The target was an HPr domain-containing protein from Fictibacillus.

Target sequence: MKTICSKSISLTQGASTFTIQKMTDLAHSLQAFQSNVFLCKNGITLQAKKLSGLVSFFLTLRKGESFLLITEGADAQPAIDQVMKYFSLPQATV

Starting minibinder sequence: SRELDEALKKVRRIAETANRDVATAHRIAKAGGLEEAERLARISLARTARNISKVIAGIKDPTIKEFVKEVKGNVLEILPGKFVYALSQ

Computed backbone of the complex, before any changes:
């Protein structure tokens, strides 16, 4: 049975340490899920499991913009929960 | 890797300039200058493509070069949609 989960994400400040390492870690962790993981904005959909797509999406995202996160598959809920960990964690900058 | 980090920092700066151009095109279009806004969008997209190609040309590691080529292709798919949205507001 396929499940579809979605969440609108708005990045305002402080949470946007979208370093290459964080994006690499996210893309790697998503490989464990069977679900597709999509980032959607302005009619463009990119696969978050593909590092180049993930990097490209966030390099072009302005501060304060929102986007749609979509997961689709048998494990769609745990997949979206995993992505949300990366967007929900506050980071103290050193 | 260091070479990848440096290349992506350059691409980030290029993308930030393009985003400022999107904001400028939006303001021009709202003021009634739709043709001028469309011209800015075309100039910005061409400049973005050229400048990312220059970054790619400076990359020595062929694996990193191919990765940044993929990023270029994705950026040039994303940015036109941002301009269209900005001009339609």
């Amino acid at each position: 049975m396929k499940t579809i989960c979605s969440k609108s994400i708005s990045l305002t400040q402080g949470a946007s340490t979208f370093t290459i390492q964080k994006m690499t870690d996210l893309a790697h962790s998503l490989q464990a899920f069977q679900s597709n993981v999509f980032l959607c904005k302005n009619g463009i959909t990119l696969q978050a499991k593909k590092l180049s797509g993930l990097v490209s999406f966030f390099l072009t995202l302005r501060k304060g913009e929102s986007f749609l996160l979509i997961t689709e598959g048998a494990d769609a809920q745990p997949a979206i929960d995993q992505v949300m960990k990366y967007f929900s964690l506050p980071q103290a900058t050193v | 890797s260091r070479e990848l980090d440096e290349a992506l920092k350059k691409v980030r700066r290029i993308a930030e300039t393009a985003n400022r151009d999107v904001a400028t095109a939006h303001r021009i279009a709202k003021a009634g200058g739709l043709e001028e806004a469309e011209r800015l969008a075309r100039i910005s997209l061409a400049r973005t493509a050229r400048n990312i190609s220059k970054v790619i040309a400076g990359i020595k590691d062929p694996t990193i070069k191919e990765f940044v080529k993929e990023v270029k292709g994705n950026v040039l798919e994303i940015l036109p949609g941002k301009f269209v949205y900005a001009l339609s507001q």

All structures and binding effects described here were computed, not measured.

## Step 1: I64V

The replacement I64V, in the binder's third helix, was predicted to leave affinity about the same. Neither isoleucine nor the smaller valine made steady contact with the target. The starting design remained the current lead.

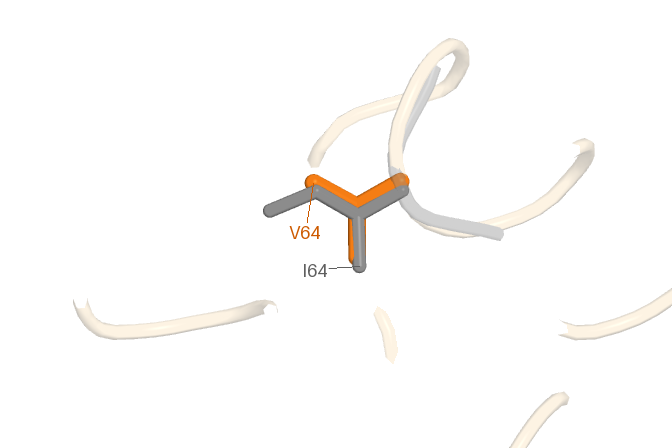
Binder replacement I64V, with the old side chain gray and the new one orange; target residues, blue in the close-ups, are too distant to appear here. These views use one predicted model apiece and draw its polar contacts as dashes; some don't hold up in repeat predictions, and the text doesn't count them.

## Step 2: F67H

F67H was predicted to destabilize the complex greatly and was dropped. On helix 3, F67 had rested against target L51, S52 and V55, whereas the histidine variant could not be placed reliably. A polar imidazole probably suited this largely nonpolar patch less well than a phenyl ring.

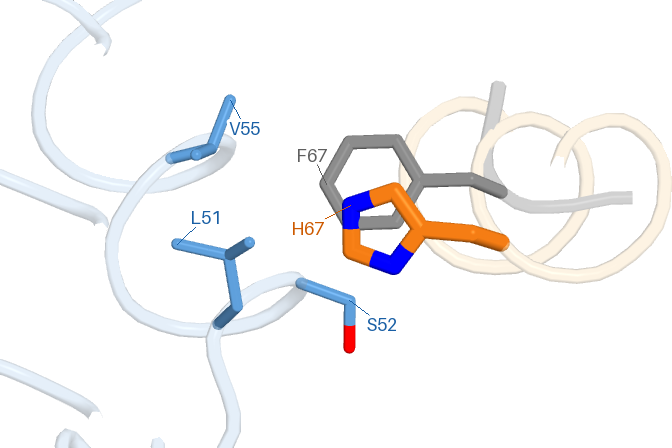
F67H beside target L51, S52 and V55.

## Step 3: E77L

E77L was expected to enhance affinity and entered the current lead. The glutamate on helix 3 had only grazed target I44, while leucine packed against it. The benefit could have come from that contact or simply from removing a negative charge beside a hydrophobic residue.

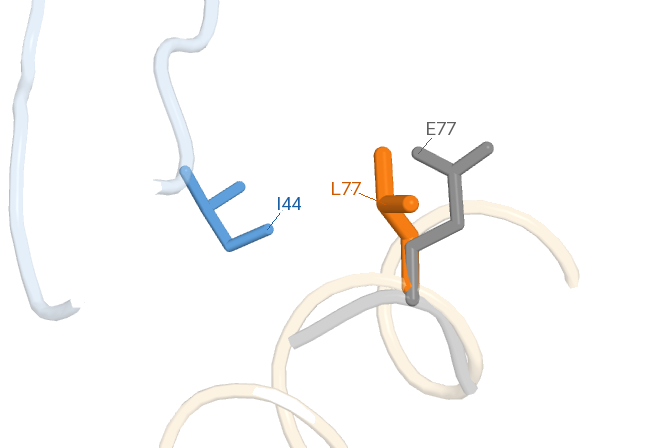
E77L beside target I44.

## Step 4: N74Y

N74Y, also on helix 3, was predicted to stabilize the complex and was carried forward. Asparagine had hydrogen-bonded to target S56 and the backbone of S52. Tyrosine gave up those bonds but lay across target L46, K50, S52, G53 and S56, and binder V71 gained a backbone hydrogen bond to target S56. The small serines and glycine probably left room for a flat ring to cover more surface.

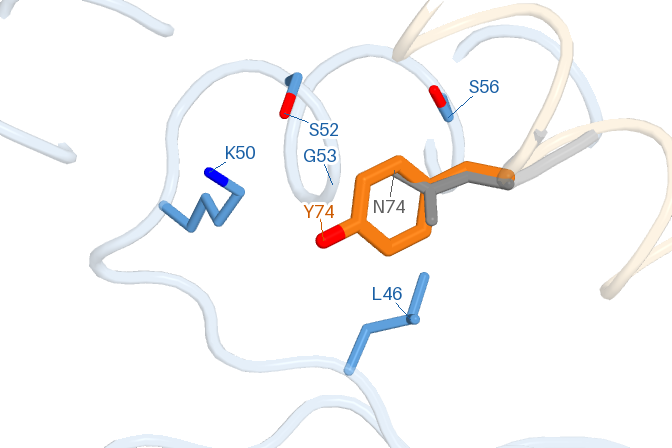
N74Y with target L46, K50, S52, G53 and S56.

## Step 5: I78H

I78H was expected to reduce affinity sharply, so the current lead stood. The isoleucine on helix 3 had contacted target L46 and S56, and with histidine no dependable binding arrangement emerged. This suggested that the site favored an aliphatic side chain over a polar ring.

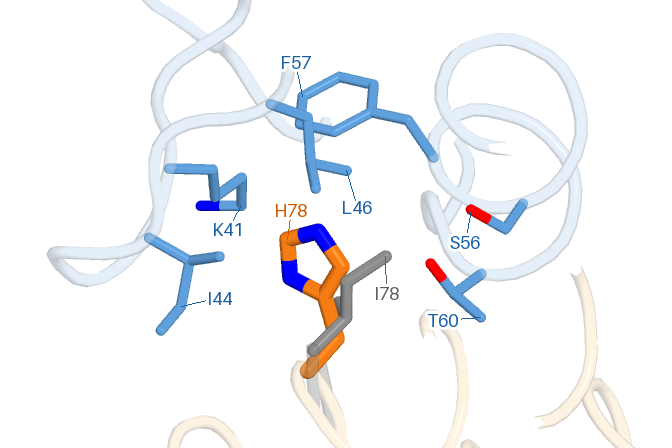
I78H among target K41, I44, L46, S56, F57 and T60.

## Step 6: R12K+K82G

Together, R12K+K82G were predicted to destabilize the complex, and neither was kept. On helix 1, lysine preserved the arginine's contact with target L59 but not with S16. On helix 3, glycine merely brushed target N42, losing K82's salt bridge to target E65 and its hydrogen bond to the T60 backbone. Those lost bonds were a plausible cause, though the paired change left the blame unassigned.

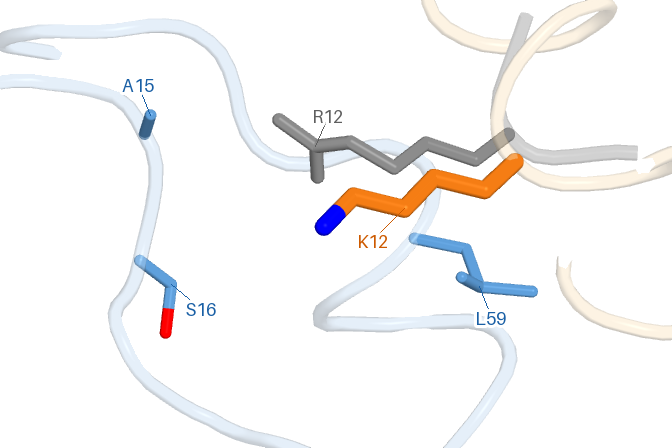
R12K near target A15, S16 and L59.

## Step 7: K82E

The charge reversal K82E was expected to reduce affinity and was discarded. Glutamate traded the bonds to target T60 and E65 for a salt bridge with K41 and a hydrogen bond to N42, while sitting near the negative E65. Binder I78 gained contacts with target I44 and T60, but binder L77 and A15, respectively, lost theirs. The new partners apparently could not offset the repulsion and lost interactions.

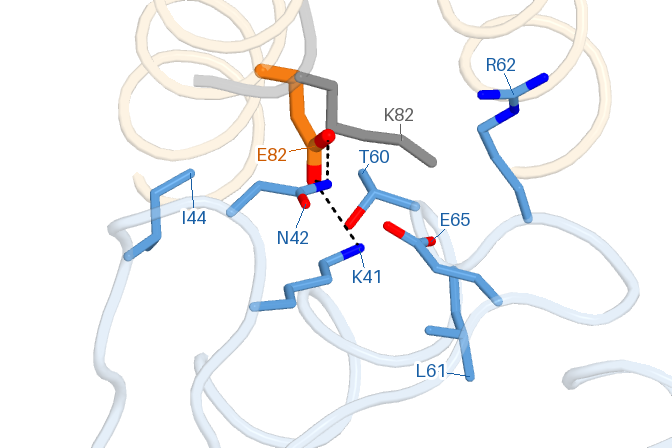
K82E with target residues including K41, N42, T60 and E65.

## Step 8: Y74F

With Y74F, predicted affinity hardly changed, and the current lead kept tyrosine. Phenylalanine covered the same target residues, L46, K50, S52, G53 and S56. Since the two side chains differ only by a hydroxyl, the ring seemed to be the useful part.

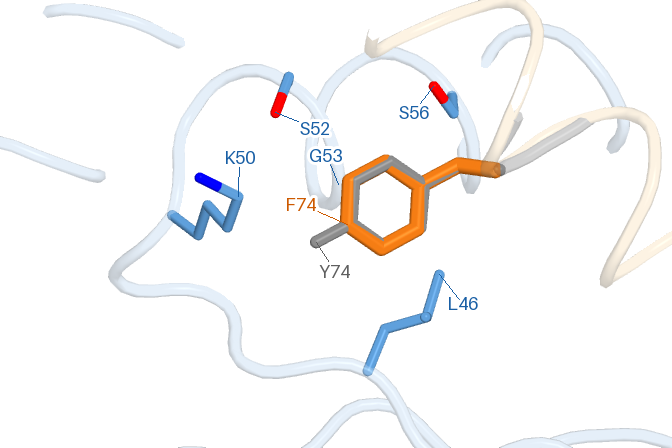
Y74F against target L46, K50, S52, G53 and S56.

## Step 9: R12L

R12L was predicted to destabilize the complex and was set aside. Leucine still met target L59 but lacked the arginine's contact with S16. Arginine's longer reach or its polar tip may have offered something that a compact hydrocarbon could not.

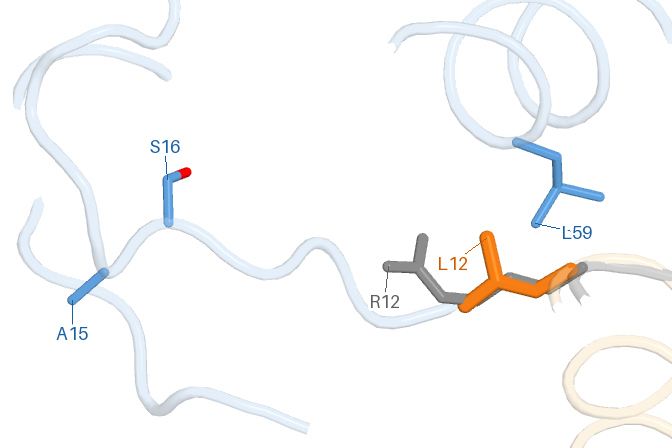
R12L near target A15, S16 and L59.

## Step 10: V71H+I78Y

The helix 3 pair V71H+I78Y was expected to reduce affinity greatly and was not retained. V71 had touched target S52 and made a backbone hydrogen bond to S56, while I78 had leaned on target L46 and S56. The variant had no trustworthy placement on the target. Larger rings may have crowded this closely packed face, but neither replacement was tested alone.

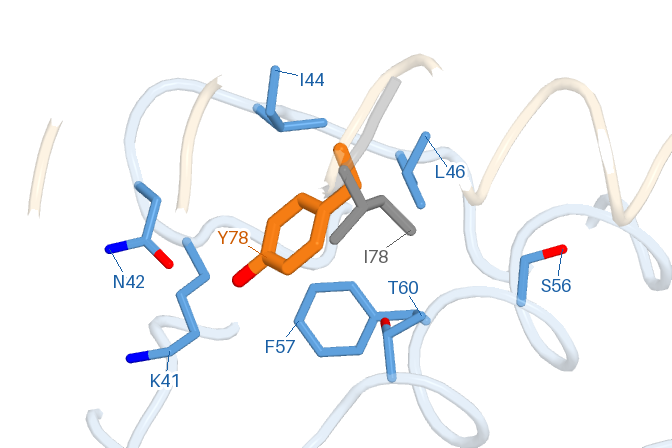
I78Y, with the variant overlaid on the earlier design's pose, among target K41, N42, I44, L46, S56, F57 and T60.

## Step 11: P80A+V84N

P80A+V84N was predicted to stabilize the complex, and both replacements joined the current lead. Neither position touched the target steadily, before or after. Elsewhere, binder V75 gained contact with target S56 and binder I78 with target F57 and T60, while binder A15 lost target T60.

Proline lacks the backbone amide hydrogen used in helical bonding, so alanine may have let helix 3 settle more closely. That remained an inference, because its effect was never separated from that of V84N.

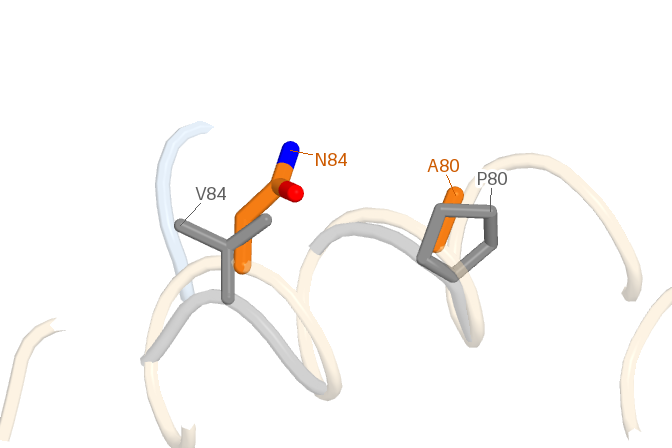
P80A+V84N, with no target residue near enough to be drawn.

## Step 12: L4V+F67W

L4V+F67W was expected to reduce affinity, leaving the current lead in place. On helix 1, valine lost the leucine's faint contact with target I20. Tryptophan met the same target residues as F67, namely L51, S52 and V55. The contacts did not clearly explain the result, and either replacement could have been responsible.

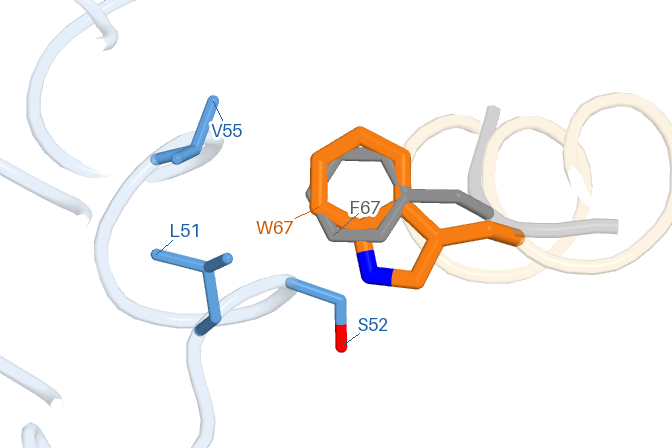
F67W against target L51, S52 and V55.

## Step 13: V55I

No appreciable change in stability was predicted for V55I, in the binder's second helix, and it was not adopted. Neither side chain engaged the target consistently, so the extra carbon probably had little to influence.

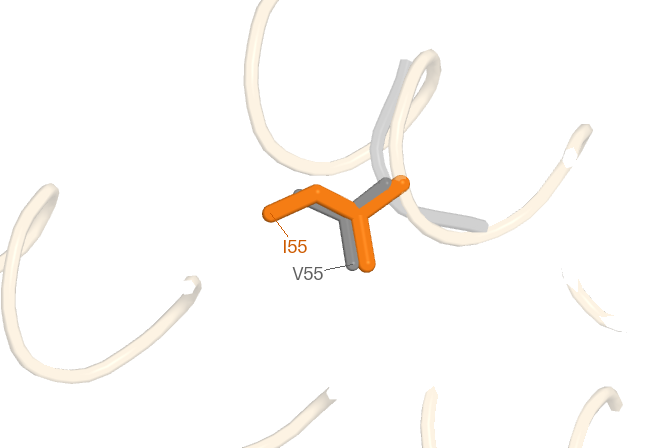
Binder replacement V55I, with no target residue close enough to show.

## Step 14: E70T+V71I

E70T+V71I was predicted to destabilize the complex and was dropped. On helix 3, E70 had formed a salt bridge with target K50 and a hydrogen bond to S52, whereas threonine only packed against S52. Isoleucine at 71 reached target S52, V55 and S56 but lost the backbone hydrogen bond. Binder A15 regained target T60, and binder I78 lost target F57. The added packing may have been too little to repay the lost polar bonds.

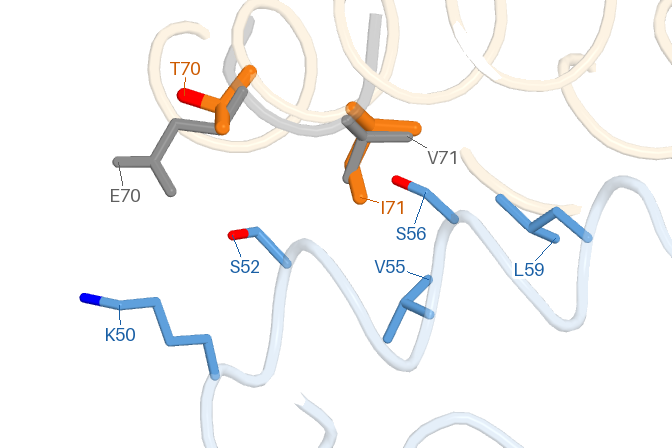
E70T+V71I with target K50, S52, V55, S56 and L59.

## Step 15: Y74N+G81S

Y74N+G81S was expected to reduce affinity steeply and was not kept. Asparagine hydrogen-bonded to target S56 but abandoned the ring's contacts with L46, S52 and G53. Farther along helix 3, serine bonded to the target N42 backbone and packed against I44, residues that glycine had scarcely reached. Given step 4, losing the ring was the likelier cause, although the serine could have contributed.

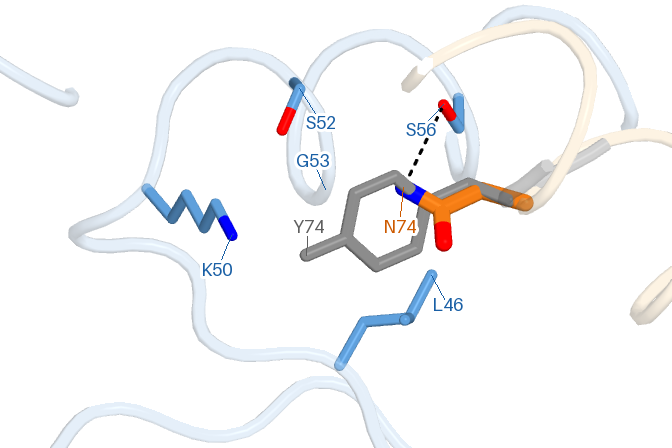
Y74N with target L46, K50, S52, G53 and S56.

## Step 16: L77R

L77R left predicted stability essentially unchanged, and leucine stayed. Arginine only skimmed target I44, T45 and L46, so firm packing against I44 appeared dispensable. The gain in step 3 may therefore have owed more to removing glutamate than to adding leucine.

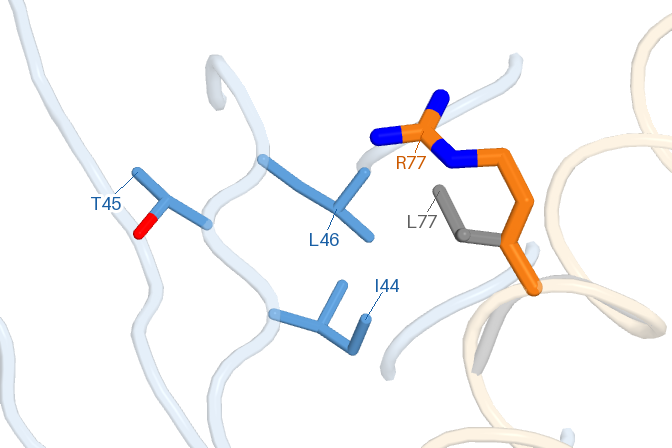
L77R beside target I44, T45 and L46.

## Step 17: F67T+I78H

F67T+I78H was predicted to destabilize the complex severely and was discarded. Threonine lost target V55 and made only glancing contact with L51 and S52. Histidine kept target L46, F57 and T60 and exchanged S56 for I44. Binder R12 gained a hydrogen bond to the target F18 backbone, but binder V71 lost its bond to target S56, and binder Y85 its contact with target N42. I78H had already fared badly alone, and removing the phenyl ring may have added to the cost.

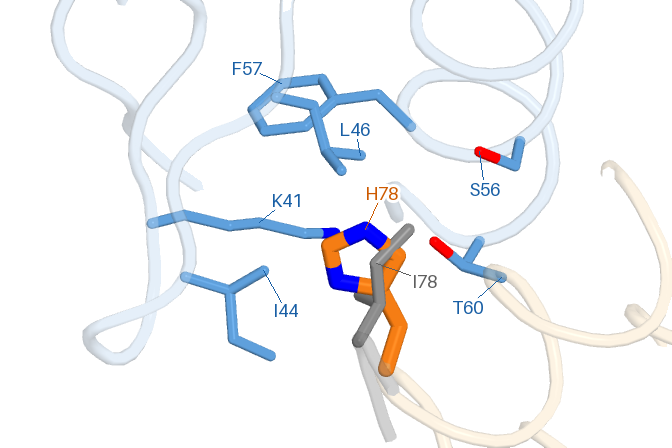
I78H surrounded by target K41, I44, L46, S56, F57 and T60.

## The resulting design

The best design was the current lead from step 11, carrying N74Y+E77L+P80A+V84N. Together these replacements were expected to enhance affinity greatly over the start, and the interface was modelled with confidence.

Final sequence: SRELDEALKKVRRIAETANRDVATAHRIAKAGGLEEAERLARISLARTARNISKVIAGIKDPTIKEFVKEVKGYVLLILAGKFNYALSQ

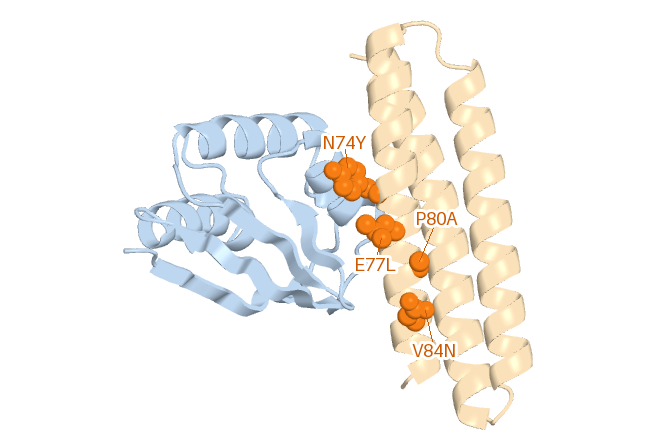
The whole final complex, with the target pale blue, the binder pale orange and side chains that differ from the start as orange spheres.

## What the target wanted

The predictions favored an interface carried mainly by binder helix 3. Its core was phenylalanine at 67 against target L51, S52 and V55, tyrosine or phenylalanine at 74 over target L46, S52, G53 and S56, and isoleucine at 78 against target L46, S56, F57 and T60. Binder valines 71 and 75 filled in between. Complementary charges flanked this core, with binder E70 facing target K50 and binder K82 facing target E65.

On helix 1, arginine was preferred at 12, beside target L59, while binder L8, V11 and N19 made contacts that were never varied. Binder position 77 accepted leucine or arginine, and alanine at 80 with asparagine at 84 helped as a pair without steady target contact.

The predictions argued against histidine at binder positions 67 or 78, asparagine at 74, leucine at 12 and glutamate at 77 or 82. Larger side chains at 71, threonine at 70, glycine at 82 and tryptophan or threonine at 67 also called for caution, though each was tried only alongside another replacement.